# Designing a minibinder against a Halobacillus DUF1878 family protein

This site on a DUF1878 family protein from Halobacillus poses a problem of mixed chemistry. Leucine, valine and methionine share a largely helical surface with histidines and charged residues, so a binder must cover the nonpolar patches without stranding the polar groups beside them.

Target sequence: MEREDSYKDLHFQVHLLLNVKEMKHYPFTQMVIKHGLTEAEYLETIRLFEELEHTYEQDQEDGLIDHSPLLIHFAGMLCYKMPVEATIMAMYEENIHPSLTDRLLKLIRI

Starting binder, 65 residues: MTNKERLKKLLKDMEENKEELDKLVDKLMKTKEGRQEMIEAAQEGGPEFDEDFAEVLIELLKNFQ

Modelled complex:
Amino acid sequence: MEREDSYKDLHFQVHLLLNVKEMKHYPFTQMVIKHGLTEAEYLETIRLFEELEHTYEQDQEDGLIDHSPLLIHFAGMLCYKMPVEATIMAMYEENIHPSLTDRLLKLIRI
Amino acid sequence: MTNKERLKKLLKDMEENKEELDKLVDKLMKTKEGRQEMIEAAQEGGPEFDEDFAEVLIELLKNFQ
């Protein structure tokens, strides 16, 4: 009936929506849905967050004090559909990698 | 019981009804008629629909066309 790729994205987006109970507590998830991320784009975004969280933790253990490369990496790799600052704020509000996102927010604002 | 009524019942406790809800939603999404039934259920609203949830669901289904 429909193109398989279009239906697959609808299926993903509807089921992601069904997995949240109250939309106001899930601002990052809202952005994923409202900006129309495909499942692949969503998973790549999640992997980016995980990679940067690991890098941030390692950099802190190594005594690194300049974390600007984390923001550069995040901004350069983030899905084009997602505005950089709004995404970091939404992650922070949804409590996704809060140590990392707090650091990224401070880097943007300073 | 209509699909719309069954959808509303399952949404009252989405955690408890997750498997059955997923199956119904998958069935309804397959056809234009089923997607329209979901739109109408969300537009009618009620205590089982969070307002933001209903708004996003309607937009997703309408824009799929």

Every structure here, and every gain, loss or lack of change, is a computational estimate rather than a measurement.

The starting binder meets the target mainly through its second and fourth helices. Each mutant is made from the running best and compared with it, and all mutations are in the binder.

## R6K/F53V

From what the model says, R6K/F53V likely enhances binding. In helix 4, Phe53 lies against target Leu17 and Leu18; the smaller Val53 keeps Leu17 and trades Leu18 for Val20 and Met23. Binder Val56 also reaches Met23, suggesting that the helix settles closer there. Position 6 has no lasting target contact either way, but the two effects are not separated. Both mutations are carried forward.

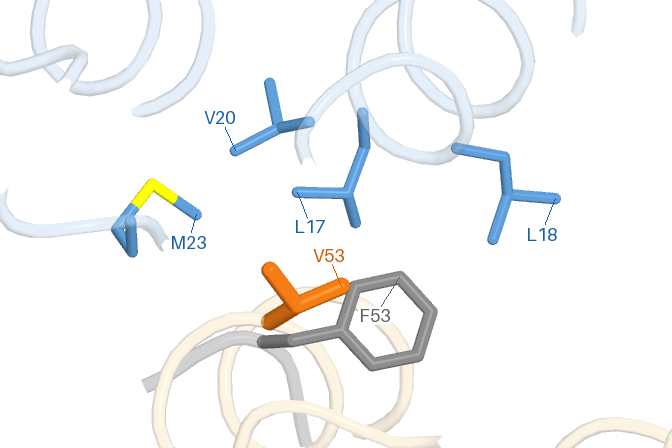
F53V beside target Leu17, Leu18, Val20 and Met23, with the old side chain gray, the new one orange and target residues blue. Here and below, any dashes link polar atoms that lie close in one sampled model; the text goes by what most predictions agree on, which may be fewer bonds.

## K18L/F64L

Carrying K18L/F64L, the binder is probably much weaker than the running best. Binder Lys18 hydrogen-bonds to target Asn19, which leucine's side chain cannot do, and Phe64 covers target Arg3, Ser6, Tyr7 and Leu10. The mutant cannot be placed reliably, so either loss could be responsible.

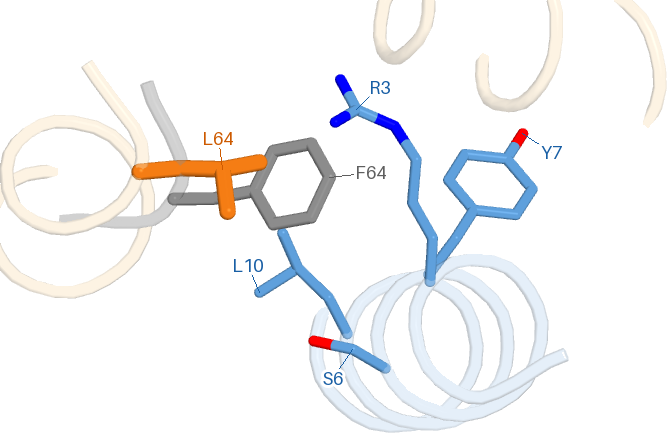
F64L with target Arg3, Ser6, Tyr7 and Leu10.

## K18E/R35Y

What K18E/R35Y is predicted to produce is far weaker binding. Glutamate reverses the charge of the binder lysine that bonds to target Asn19, while tyrosine removes a positive charge from helix 3 near target Arg3. Relieving that repulsion might seem helpful, but no dependable complex emerges to show what either residue does.

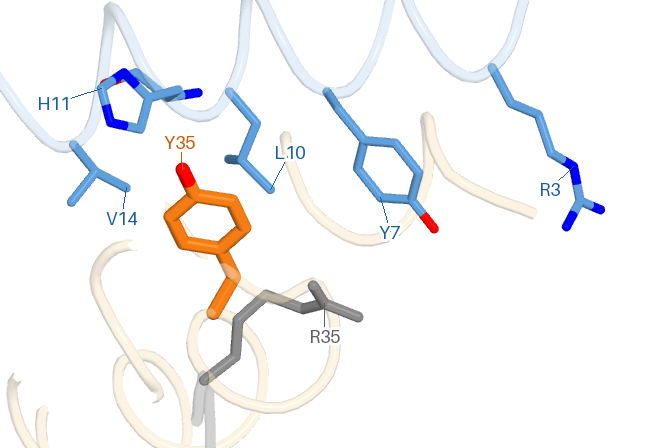
R35Y with target Arg3, Tyr7, Leu10, His11 and Val14.

## D26Y

After D26Y, the binder likely binds much more loosely. Asp26, in helix 2, hydrogen-bonds to target His11 and His15. Tyrosine instead leans on target Tyr7 and His11 and bonds to Glu4, while binder Asp22 and Val25 lose His15. Even a new salt bridge from binder Lys30 to Glu4 does not compensate, suggesting that the histidines favor a compact carboxylate here.

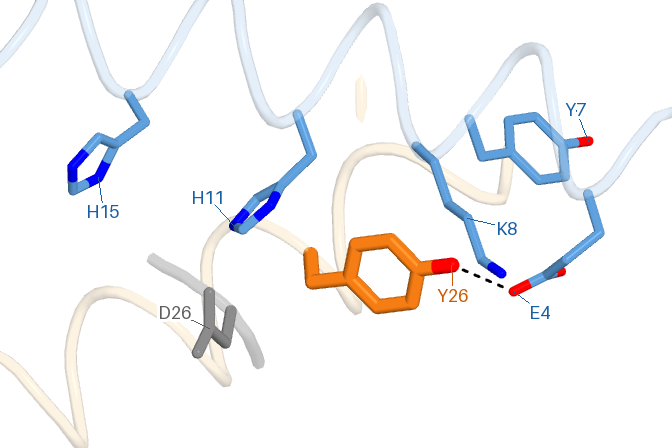
D26Y with target Glu4, Tyr7, Lys8, His11 and His15.

## M14F/F64Q

From what the model says, M14F/F64Q likely diminishes binding sharply. At binder loop position 14, phenylalanine keeps target Lys21 but exchanges Leu18 for Asn19. Gln64 retains only Leu10 from the patch that Phe64 covers, and binder Leu61 loses Leu10. Both mutations give up nonpolar contact, a plausible cause that cannot be assigned to just one.

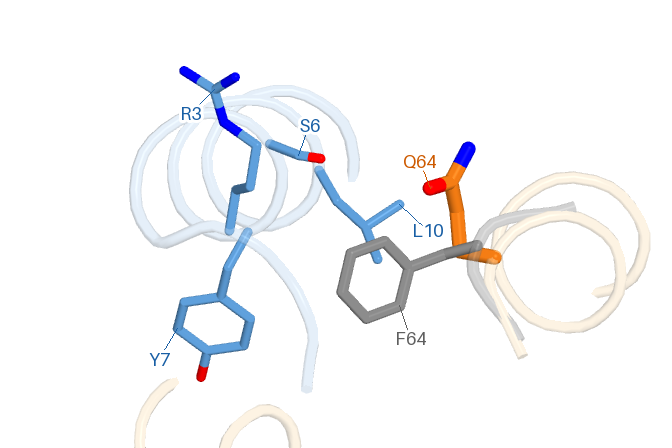
F64Q with target Arg3, Ser6, Tyr7 and Leu10.

## M38Q

Carrying M38Q, the binder is probably far weaker than the running best. Met38, in helix 3, only grazes target Val14 and Leu18, yet glutamine leaves the model without a trustworthy arrangement. Such light contact does not explain the drop; perhaps methionine supports the binder's core, where a polar amide would be costly.

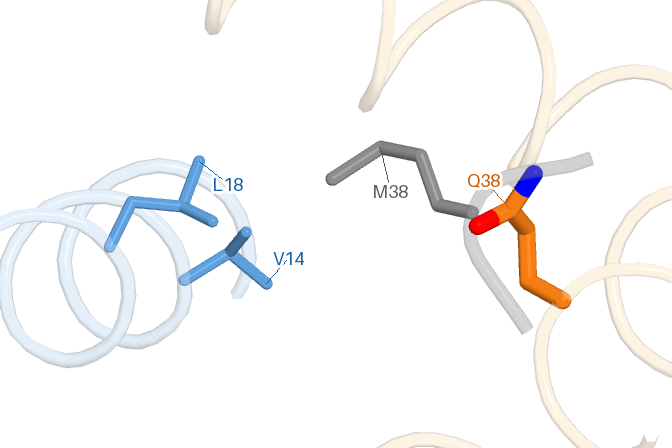
M38Q with target Val14 and Leu18.

## D52E/K62E

The expected result of D52E/K62E is tighter binding. Both positions are in helix 4: Glu52 rests against target Met23 as aspartate does, and position 62 has no persistent partner before or after. The contacts offer no explanation, though the binder's more negative charge may matter. Both mutations join the running best.

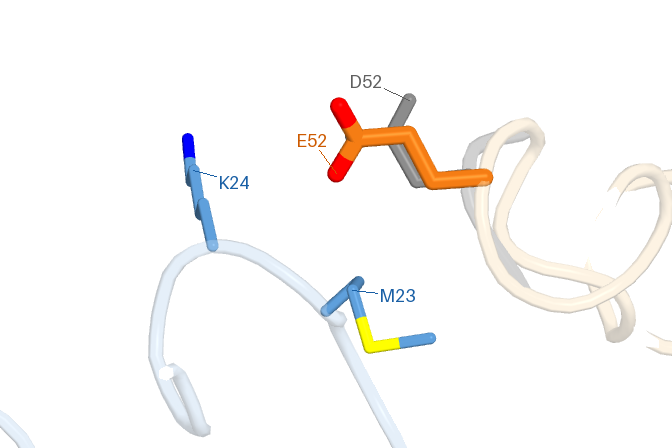
D52E with target Met23 and Lys24.

## D22Q/L60I

After D22Q/L60I, the binder likely binds as before. Gln22 keeps the aspartate's contact with target His15. In helix 4, Ile60 leaves target Ile33 for Leu10, Gln13 and Val14. Binder Leu21 gains target Leu18, while binder Met14 loses Asn19, Val20 and Lys21. The exchanges appear to balance, and neither mutation is kept.

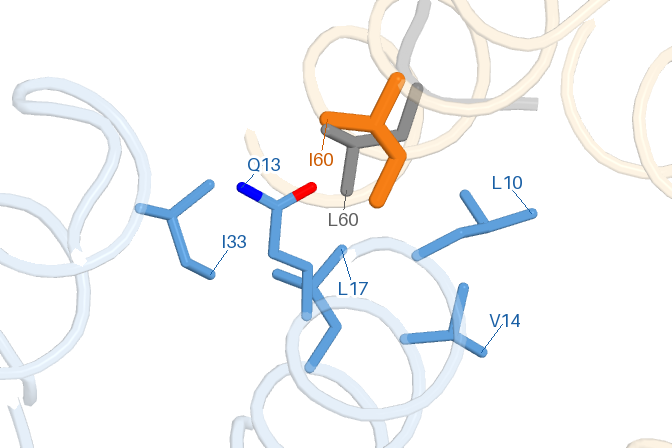
L60I with target Leu10, Gln13, Val14, Leu17 and Ile33.

## D22P

From what the model says, D22P likely enhances binding. Asp22 in helix 2 touches target His15, whereas proline turns to Leu18, joined there by binder Met14 and Leu21. A tighter nonpolar cluster around this leucine may explain the gain. Binder Lys18 loses its hydrogen bond to target Asn19, so that bond seems dispensable here. Pro22 is carried forward.

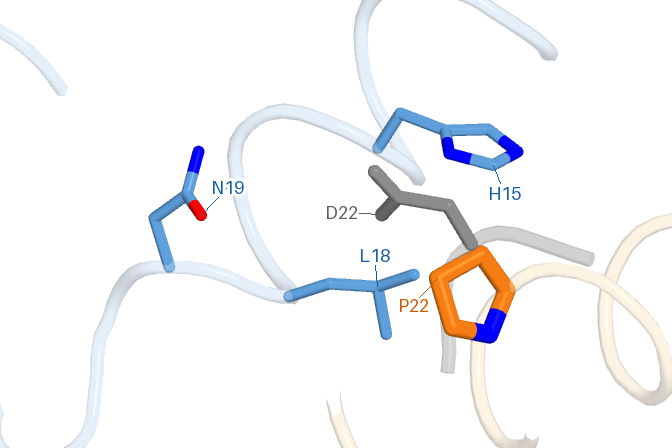
D22P with target His15, Leu18 and Asn19.

## E52M/L61I

Carrying E52M/L61I, the binder is probably much weaker than the running best. Met52 keeps the contact with target Met23 but removes a charge. Leu61 sits against target Leu10, which Ile61 scarcely reaches. Branching close to the backbone may suit this helical position poorly, although the pair leaves the cause open.

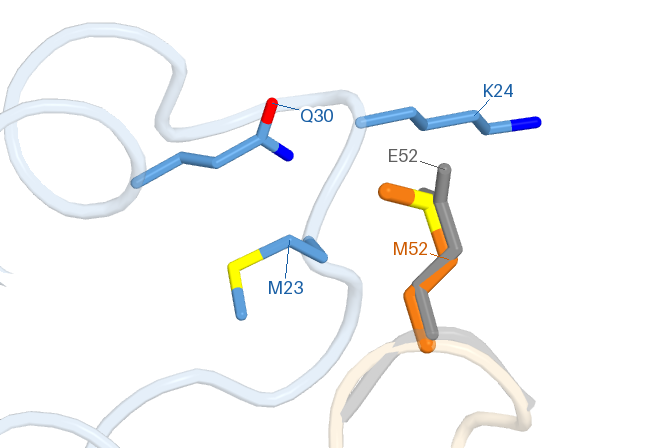
E52M with target Met23, Lys24 and Gln30.

## L60I

L60I alone is predicted to leave binding essentially unaltered. Isoleucine keeps target Gln13 and swaps Ile33 for Leu10 and Val14. Meanwhile binder Val56 picks up Ile33 and Leu57 releases Val14, so neighbors seem simply to redistribute the same surface. Leu60 stays.

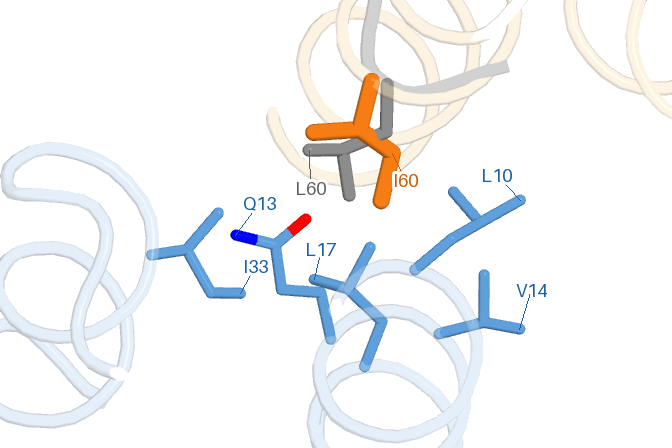
L60I among target Leu10, Gln13, Val14, Leu17 and Ile33.

## E52D/L60I

After E52D/L60I, the binder likely binds much as before. Ile60 makes the same exchange, and Asp52 touches target Met23 just as glutamate does. Since L60I alone is also neutral, the length of the acid at 52 appears to matter little. The running best is unchanged.

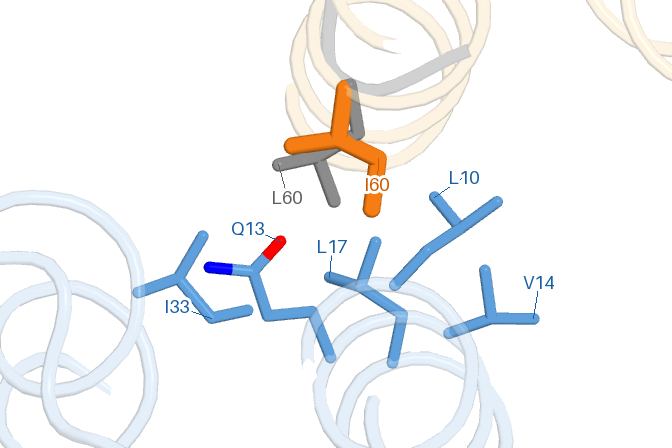
L60I, from the E52D/L60I mutant, with target Leu10, Gln13, Val14, Leu17 and Ile33.

## K30P/F64W

From what the model says, K30P/F64W likely diminishes binding greatly. Binder Lys30 only brushes target Tyr7, while Phe64 spans target Glu2, Ser6, Tyr7 and Leu10. Proline could distort helix 2, or tryptophan could be too large for that patch; the modelled placement is too uncertain to tell.

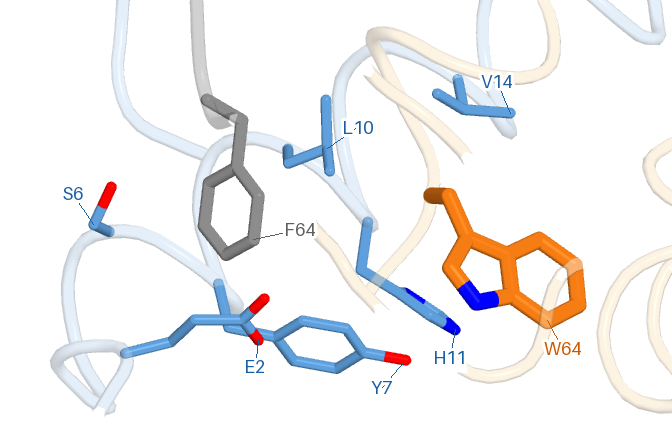
F64W, laid onto the earlier design's pose, with target Glu2, Ser6, Tyr7, Leu10, His11 and Val14.

## V25I/M29F

Carrying V25I/M29F, the binder is probably far weaker than the running best. Ile25 extends valine's contact with target Leu18 to His11, Val14 and His15. But where Met29 reaches target Tyr7, Leu10, His11 and Val14, Phe29 keeps only Val14. Binder Asp26 loses its bond to His11, and Leu21 and Pro22 leave Leu18, suggesting that the combined bulk displaces helix 2.

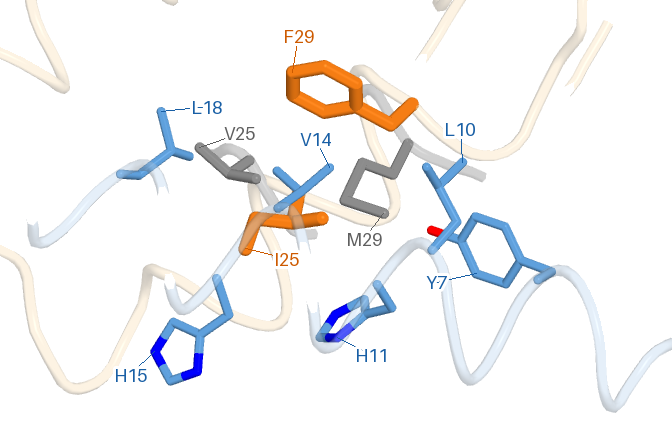
V25I/M29F with target Tyr7, Leu10, His11, Val14, His15 and Leu18.

## D26L

What D26L is predicted to produce is much weaker binding. Leucine touches target His11, but its side chain cannot hydrogen-bond to either histidine. Binder Leu21 and Pro22 also lose target Leu18, and Leu61 loses Leu10. Together with the tyrosine result, this implies that aspartate's polar bonds help hold the interface in register.

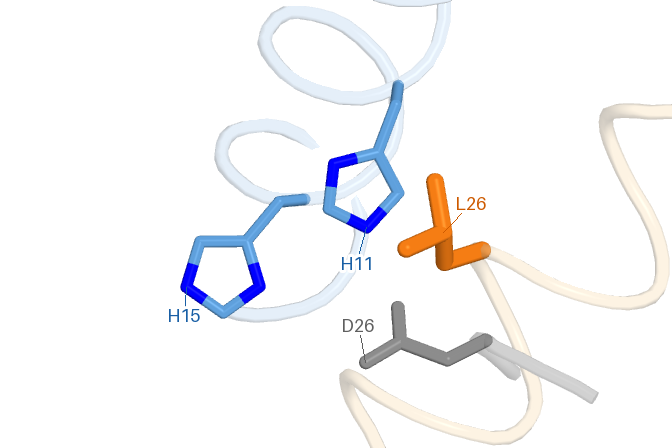
D26L with target His11 and His15.

## M29Y

After M29Y, the binder likely binds far more loosely. Tyrosine preserves methionine's contacts with target Tyr7, Leu10 and His11 but loses Val14, and a new salt bridge from binder Lys30 to target Glu4 does not make up for it. A flexible chain seems to fit among these residues better than a rigid ring, as the Phe29 mutant also suggests.

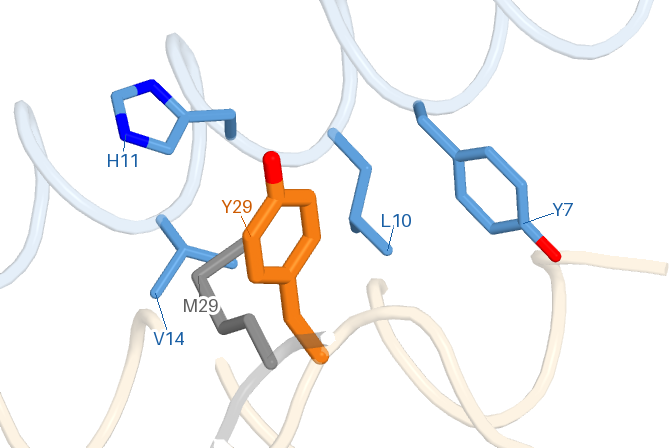
M29Y with target Tyr7, Leu10, His11 and Val14.

## V25F/E52W

From what the model says, V25F/E52W likely diminishes binding severely. Large rings replace the valine against target Leu18 and the glutamate against target Met23. Crowding at either site is plausible, but the model finds no convincing complex to confirm it.

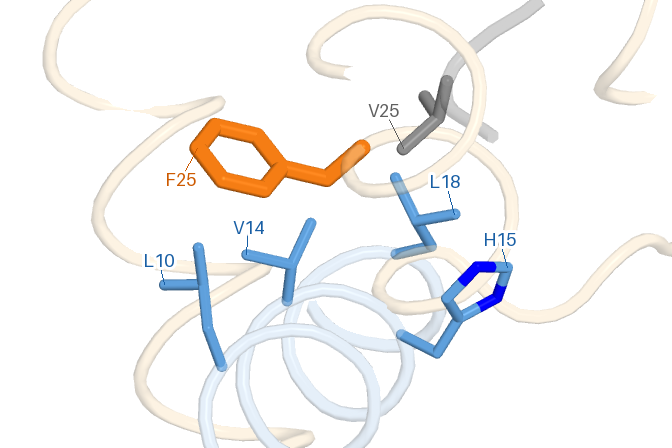
V25F, laid onto the earlier design's pose, with target Leu10, Val14, His15 and Leu18.

## What this target wants from a binder

The best design carries R6K/D22P/D52E/F53V/K62E. Its interface is modelled with confidence, and it is predicted to bind far better than the starting design.

Final sequence: MTNKEKLKKLLKDMEENKEELPKLVDKLMKTKEGRQEMIEAAQEGGPEFDEEVAEVLIELLENFQ

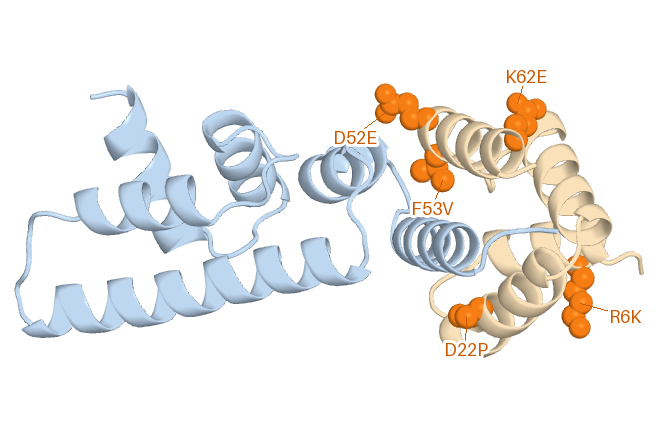
The final complex, with the target pale blue, the binder pale orange and the side chains that differ from the start as orange spheres.

The predictions favor a nonpolar face with a firm polar anchor. In helix 2, keep Asp26 for target His11 and His15, and flexible Met29 for Tyr7, Leu10, His11 and Val14. Surround target Leu18 with modest nonpolar side chains, as binder Met14, Leu21, Pro22 and Val25 do. In helix 3, retain Met38 despite its light contact; Arg35 forms a salt bridge with target Glu2 in the final model.

In helix 4, Val53, Val56 and Leu57 together cover target Val14, Leu17, Val20 and Met23, while Leu61 and Phe64 meet Leu10. Position 60 accepts leucine or isoleucine, and position 52 either acid. Every replacement of Val25, Leu61 or Phe64 is predicted to weaken binding, but each comes with a second mutation, so the case for them is less certain.

The clearest things to avoid are leucine or tyrosine at 26, a ring at 29 and glutamine at 38. New contacts are not enough in these predictions when they come at the expense of the histidine anchor or the close nonpolar fit.